Substitutions in an antibody Fv directed at a Nif11 domain-containing protein

The target was a Nif11 domain-containing protein from Synechococcales, or possibly one domain of it.

Target sequence: MSAITQPLLDALDHLCYQVDGDPEIEQEFYDAETPEEMVNLAVGTGILINADDFRALLRSGSTERWVVRGEPTDNPIAHLQQVFGL

Starting Fv, with VH and VL each numbered sequentially: VH: EVQLVQSGAEVKKPGASVKVSCKASGYTKTSMDIHWVRQAPGQGLEWIGGILTGNGNTKYRQKFQGRVTMTADTSTSTVYMELSSLRSEDTAVYYCARAPIVIFYGEPRTVLVVWGQGTLVTVSS VL: DVQVTQSPSSLSASVGDRVTITCRSSQSLDVELGLAALSWYLHKPGKAPQLLIYEASKLAIGVPDRFSGSGSGTDFTLTISSLQPEDFATYYCMQDYSALRTFGQGTKVEIK

Computed backbone of the complex, before any changes:
Amino acid sequence: MSAITQPLLDALDHLCYQVDGDPEIEQEFYDAETPEEMVNLAVGTGILINADDFRALLRSGSTERWVVRGEPTDNPIAHLQQVFGL
Amino acid sequence: EVQLVQSGAEVKKPGASVKVSCKASGYTKTSMDIHWVRQAPGQGLEWIGGILTGNGNTKYRQKFQGRVTMTADTSTSTVYMELSSLRSEDTAVYYCARAPIVIFYGEPRTVLVVWGQGTLVTVSS
Amino acid sequence: DVQVTQSPSSLSASVGDRVTITCRSSQSLDVELGLAALSWYLHKPGKAPQLLIYEASKLAIGVPDRFSGSGSGTDFTLTISSLQPEDFATYYCMQDYSALRTFGQGTKVEIK
């Protein structure tokens, strides 16, 4: 089990802010269906996180601090969980 | 998905300058950390320098200081590397590469993840 | 400046062989969280370089798991567990401990 660190939480926050602020990134985010596609999207936003670190972060429950707005059709954390097999 | 597309091959005489472009497709509003690497015939990879497109800050290998200038046009998502006072030893394939931040903790570190296709610059009399 | 030196400069190997390449740094590349500021690249003529390993041991996305990286401090190793025909290339380590990146001189892996 990988340890969760503040850098990984900051990277998730960065990605969520990009999705919220850019319709083209938002479309590609929800179109991404594999870990490889999501890691490549993150590279496009300026960060590199490997798939195992993503999974560890999402399993930890620490993502509760990064609450996204409550629109019924927009749930970036749930989408990430689906992409990474959680 | 980010791709880097470089300008075409150049043939130059000694003493001239060359300006190679590197255009990013994809997330055009995001600041980029772009690095330039070259390989001369029969030689290894050599890091030249880098530019942060968001603020224009540059870092150059001392060997190239005074001869290299890197600039960015954020409106076109294009980075340029200009090398002046060309010599035959500058004959090489020049690559641009995007270096996303690997770790935010402590000092940020970057590695060369996305590469352009390369631009051959030939310097001959 | 931080210097990195590879060995060997070249090697000959057959498909299926285990290949080991070393990279040695002039100073420690250790950073926080037990990680190191060293990456490995593959380069074939006529193609752009390709990232294989970053932070000494993390496999880049899409890279086959026959590639692995290890090491800390000043000594690092790239291992190819079972060489494939597409693995005949030149391999480079690069340090990113300093803002002024430095590549090793390269290791050419040739068919025997």

Every structure and every effect on binding reported here came from computation rather than experiment.

1. VL Y54W replaced a framework tyrosine that lay against target L48 and formed a hydrogen bond with the backbone of target N50. Relative to the starting design, predicted binding deteriorated, and the starting design remained the current lead. The variant could not be placed reliably on the target, so no contacts could be assigned to the tryptophan. Its larger ring system lacks the tyrosine hydroxyl and may have been a poor match for this site.

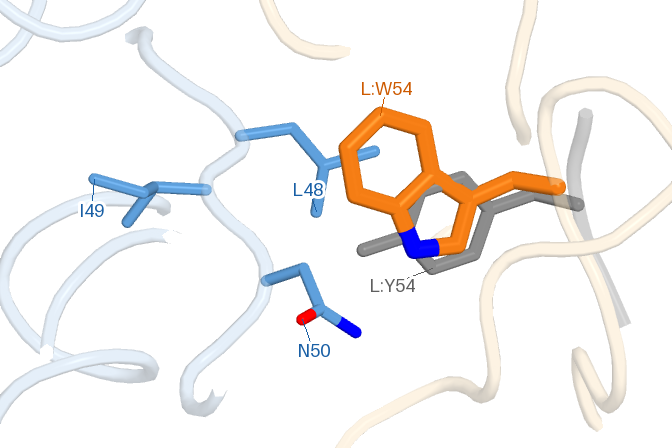
VL Y54W beside target L48, I49 and N50, with the old side chain in gray, the new one in orange and target residues in blue. Dashes in these pictures mark polar contacts in a single prediction; the text goes by what most predictions agree on, which may be fewer bonds.

2. VL Y54L exchanged the same tyrosine, the partner of target L48 and N50, for an aliphatic residue. Set against the current lead, this variant was predicted to be a weaker binder and was not kept. Its binding mode was again uncertain. Since both tryptophan and leucine fell short, hydrophobicity alone seemed insufficient here, and the shape of tyrosine, its hydrogen bond or both probably mattered.

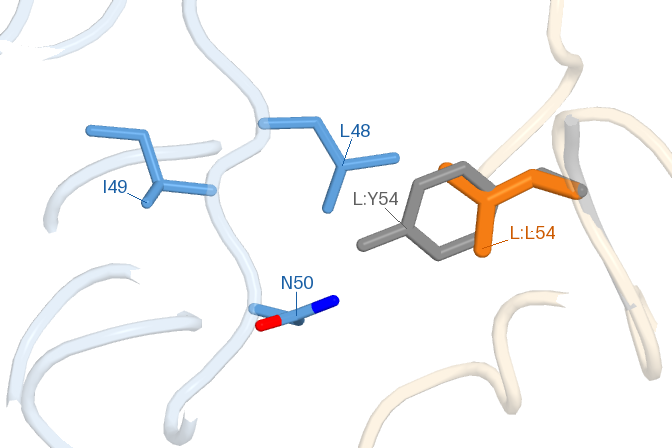
VL Y54L, superimposed on the pose of the earlier design, with target L48, I49 and N50.

3. VH I103P altered a CDR-H3 isoleucine that contacted target P7. On this prediction, the substitution would make binding stronger, and the variant became the current lead. The proline retained the contact with target P7 and also reached L8 and A11 in the same helix. Its compact ring probably fitted this nonpolar surface more closely, and its restricted backbone may have helped to shape the loop.

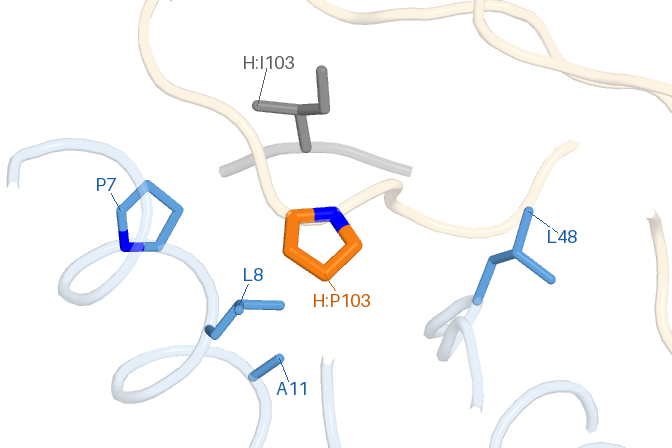
VH I103P with target P7, L8, A11 and L48.

4. VH F104T placed a small polar residue at the next CDR-H3 position, where phenylalanine only grazed target P7 in the current lead. Predicted binding improved greatly, and the substitution was carried forward with VH I103P. The threonine also made only marginal contact with target P7, but neighboring VH Y105 gained a contact with target T5. The benefit was therefore probably indirect: removing a bulky ring that contributed little may have let the loop settle against the target helix.

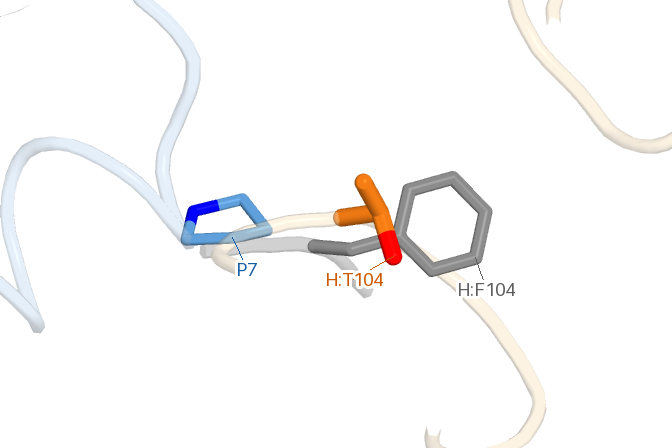
VH F104T next to target P7.

5. VH T104Y returned an aromatic ring to this position, replacing the threonine that brushed target P7. The variant was computed to be a much weaker binder than the current lead, and threonine was retained. The tyrosine itself scarcely met target P7, while the Fv shifted and VH Y105 lost both its contact with target T5 and a hydrogen bond to the backbone of target Q6. Together with the preceding variant, this suggested that a large aromatic residue here interfered with the placement of its neighbor.

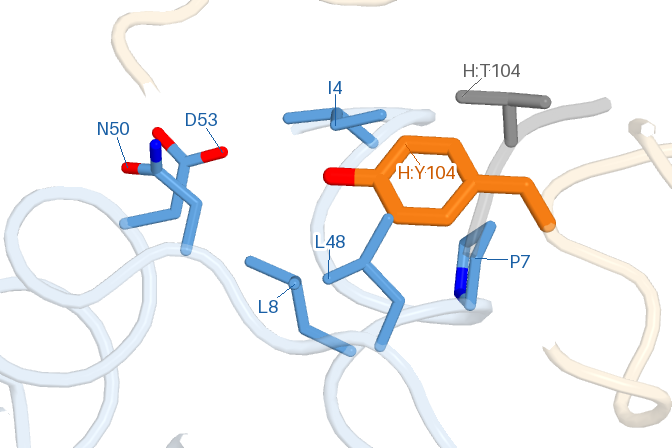
VH T104Y with target I4, P7, L8, L48, N50 and D53.

6. VL I61K introduced a positive charge in CDR-L2, where isoleucine rested against target E36 and V39. The substitution was predicted to make binding much weaker and was discarded. The Fv adopted a different pose, in which the lysine had no persistent contact with the target, and thus no stable salt bridge to E36. A long, charged side chain may have been hard to accommodate beside the nonpolar target V39.

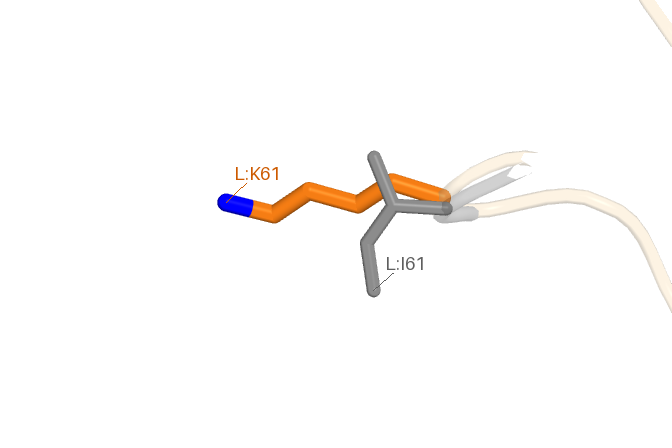
VL I61K, with the earlier binder superimposed on the new pose and no target residue near enough to be drawn.

7. VH P103M/VL Y54L changed both the proline that contacted target P7, L8 and A11 and the tyrosine that contacted target L48 and hydrogen-bonded to N50. Modelled binding deteriorated sharply relative to the current lead, and neither substitution was kept. No dependable pose was obtained. VL Y54L had already been unfavorable alone, and the flexible methionine may have added a cost by removing the fit of the proline, but its effect was not isolated.

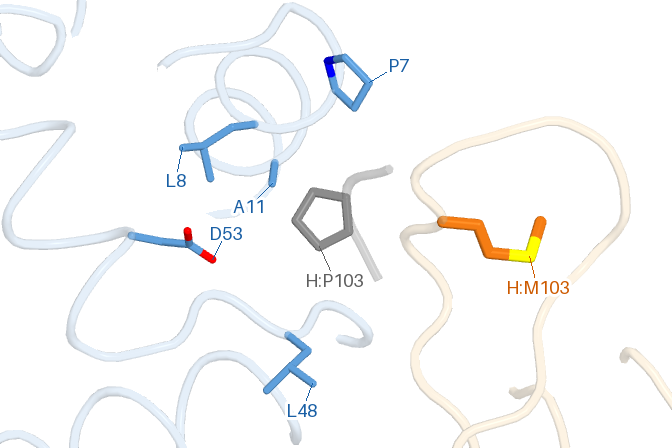
VH P103M, with the variant superimposed on the pose of the earlier design, near target P7, L8, A11, L48 and D53.

8. VH K29H replaced a CDR-H1 lysine that formed a salt bridge with target D22. Set against the current lead, the variant was predicted to be a roughly equivalent binder, and lysine was retained. The histidine lay against target D22 and formed a hydrogen bond with it. One polar interaction apparently compensated for the other.

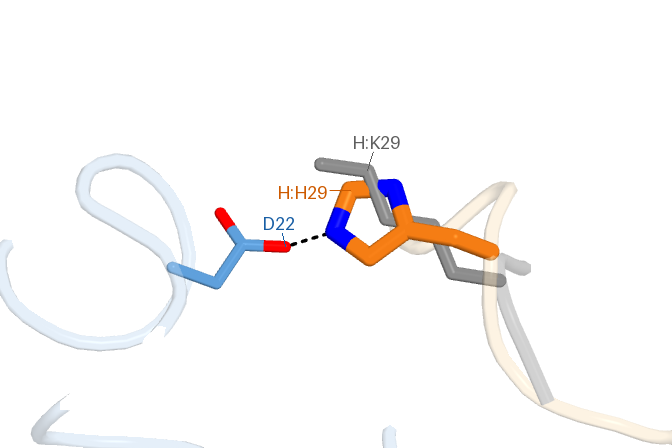
VH K29H beside target D22.

9. VH L112P/VL D30T altered one residue in CDR-H3 and one in CDR-L1, neither of which was in sustained contact with the target. On this prediction, the pair would make binding stronger, and both substitutions entered the current lead. Neither new residue engaged the target consistently, although VH R98 gained a packing contact with target G44. The contacts did not otherwise explain the result. An effect on loop conformation was plausible, but could not be assigned to either substitution alone.

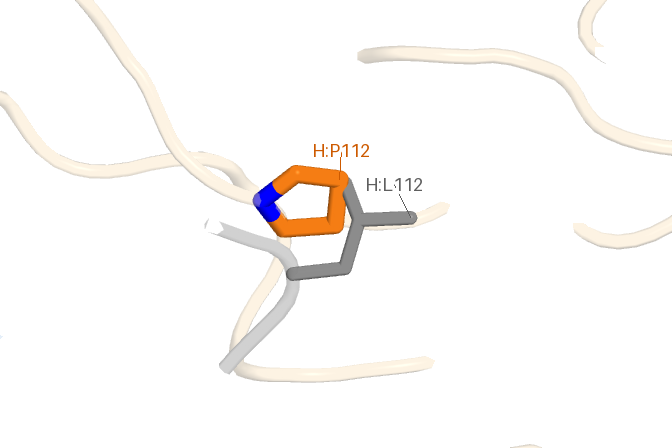
VH L112P, with no target residue near enough to be drawn.

10. VH R98L removed the arginine at the base of CDR-H3, which lay against target G44 and hydrogen-bonded to its backbone. Predicted binding remained essentially unchanged, and the current lead stood. The leucine made only a glancing contact with target V43, and VH P100 lost its contact with target G46. The interactions of the arginine thus seemed to bring little net benefit, perhaps because they were offset by the cost of partly burying a charge.

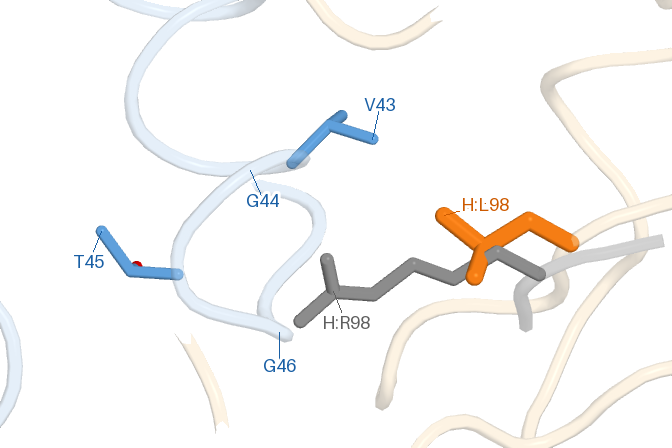
VH R98L with target V43, G44, T45 and G46.

11. VH Y27G removed a CDR-H1 side chain that rested on target I25 and G44. The variant was computed to bind about as well as the current lead and was not adopted. The glycine had no lasting target contact, and both the salt bridge from VH K29 to target D22 and the contact between VL K58 and target N50 disappeared. The contacts did not explain why these losses were tolerated, although the result suggested that CDR-H1 played a secondary part.

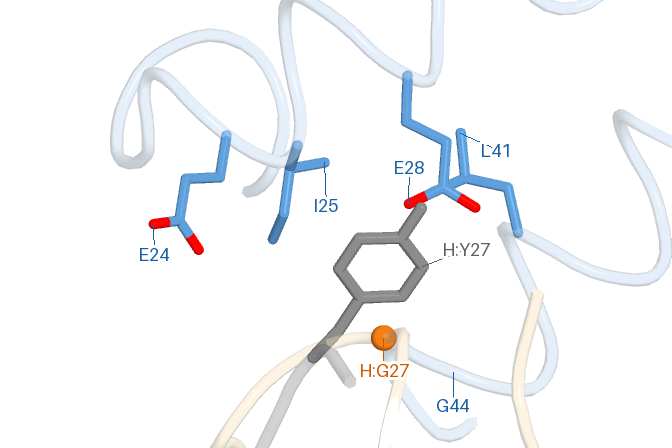
VH Y27G with target E24, I25, E28, L41 and G44.

12. VH Y105H put a smaller, more polar ring in place of the CDR-H3 tyrosine, which by this stage contacted target Q6 and P7. The substitution was predicted to make little difference to binding, and tyrosine was kept. The histidine preserved the contact with target P7 but not that with Q6. Either flat ring may have been sufficient to cover the target proline.

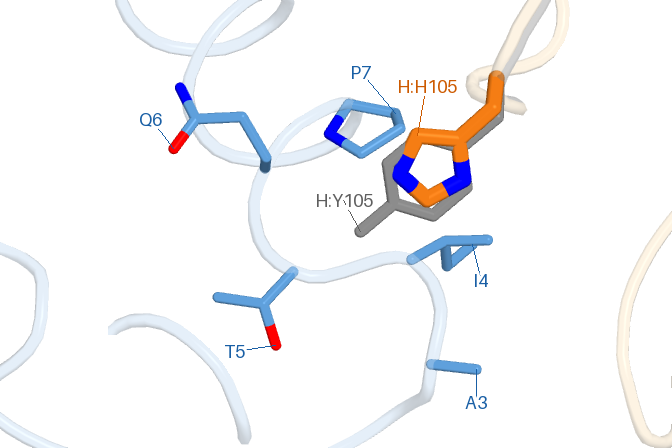
VH Y105H alongside target A3, I4, T5, Q6 and P7.

13. VH I101V shortened a CDR-H3 residue whose backbone hydrogen-bonded to the backbone of target G46 and L48. Relative to the current lead, modelled binding stayed about the same, and isoleucine was retained. Valine formed the same hydrogen bonds. This pairing used only main-chain atoms, which probably explained the tolerance for another β-branched residue suited to an extended conformation.

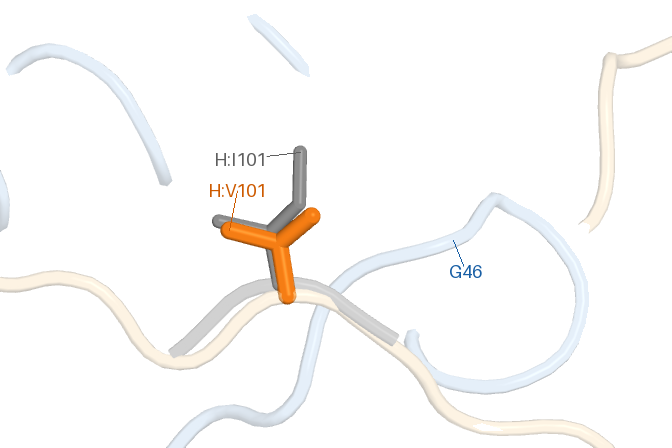
VH I101V next to target G46.

14. VH P100F/I101F introduced adjacent aromatic residues in place of the proline nestled among target V43, G46, I47 and L48 and the isoleucine paired with the target backbone. The variant was predicted to be a far weaker binder than the current lead and was discarded. VH F100 contacted the same residues as the proline, while VH F101 kept the backbone bonds and reached target H14. The pose shifted, bringing VH T30 against target Q18 and VL I61 against target V43, but separating VH R98 from target G44 and VL K58 from target N50. The added bulk probably forced a less favorable seating despite the new contacts, although the two substitutions could not be judged separately.

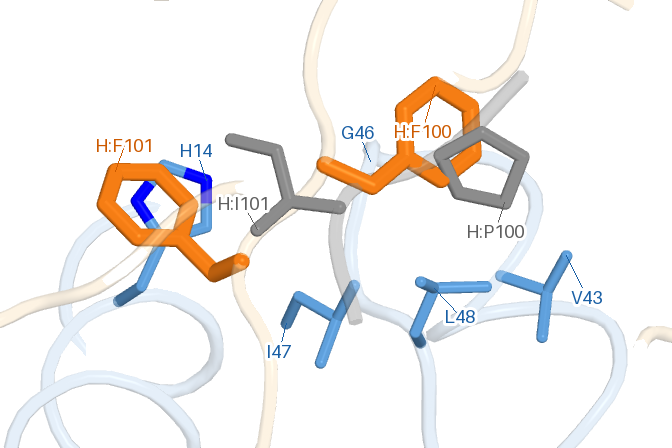
VH P100F/I101F with target H14, V43, G46, I47 and L48.

15. VL I61A trimmed the isoleucine that contacted target E36 and V39 to a methyl side chain. On this prediction, binding would be little different, and the current lead was unchanged. The alanine still contacted both target residues. The full bulk of isoleucine therefore appeared unnecessary, and the earlier result with lysine more likely reflected the added charge or length.

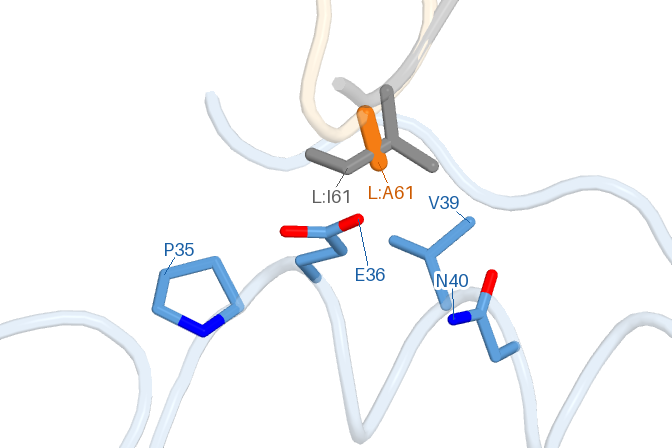
VL I61A with target P35, E36, V39 and N40.

16. VH P100V/VL I61S replaced the proline that contacted target V43, G46, I47 and L48, together with the isoleucine beside target E36 and V39. Predicted binding deteriorated relative to the current lead, and neither substitution was carried forward. The valine kept the partners of the proline, whereas the serine contacted only target V39. VH I101 gained a contact with target I47, and VH R98 lost its packing against target G44. Loss of the backbone constraint of proline, a polar group beside target V39, or both could have been responsible.

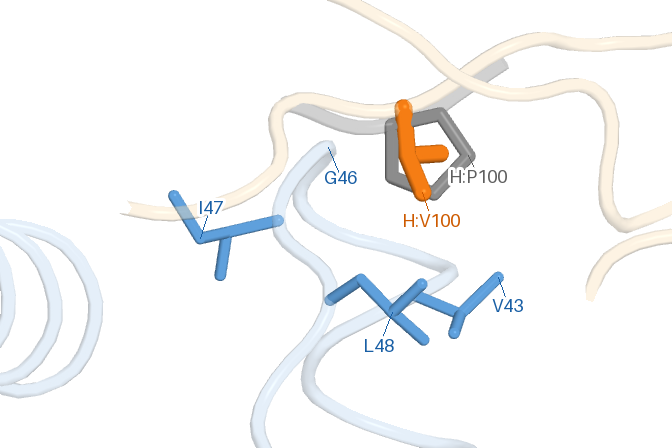
VH P100V with target V43, G46, I47 and L48.

The best design overall was variant 9, which carried VH I103P/F104T/L112P and VL D30T. It was predicted to bind far better than the starting design, and its interface was modelled with confidence.

Final Fv: VH: EVQLVQSGAEVKKPGASVKVSCKASGYTKTSMDIHWVRQAPGQGLEWIGGILTGNGNTKYRQKFQGRVTMTADTSTSTVYMELSSLRSEDTAVYYCARAPIVPTYGEPRTVPVVWGQGTLVTVSS VL: DVQVTQSPSSLSASVGDRVTITCRSSQSLTVELGLAALSWYLHKPGKAPQLLIYEASKLAIGVPDRFSGSGSGTDFTLTISSLQPEDFATYYCMQDYSALRTFGQGTKVEIK

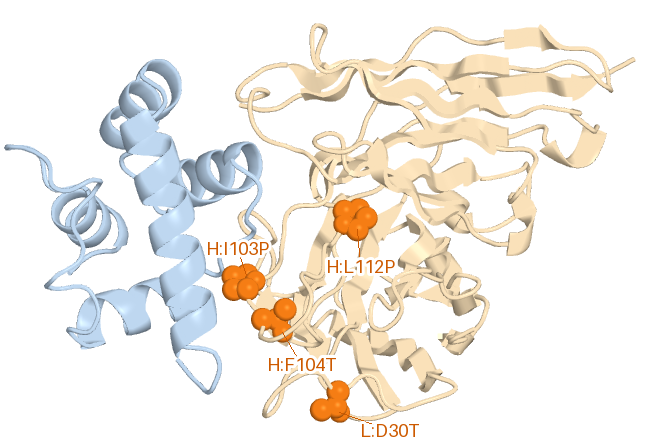
The whole final complex, with the target in pale blue, the Fv in pale orange and the side chains that differ from the starting design as orange spheres.

The predictions favored a binder that laid CDR-H3 along the target segment from V43 to L48 and against the helix around target P7. On the first surface, VH P100 and V113 supplied compact nonpolar contacts, while isoleucine or valine at VH 101 paired with the backbone of target G46 and L48. On the helix, proline was preferred to isoleucine at VH 103, the small threonine was strongly preferred at VH 104, and either tyrosine or histidine served at VH 105. VH P112 and VL T30 were favored as a pair, apparently indirectly.

In VL, the predictions favored tyrosine at position 54, against target L48, and a nonpolar residue at position 61, either isoleucine or alanine, against target E36 and V39. VL K58 formed a salt bridge with target D53, but its importance was not tested. VH Y27, K29 and R98 each tolerated the one replacement tried. The changes to avoid, on these predictions, were phenylalanine or tyrosine at VH 104, paired phenylalanines at VH 100 and 101, tryptophan or leucine at VL 54, lysine at VL 61, and the combination VH P100V/VL I61S.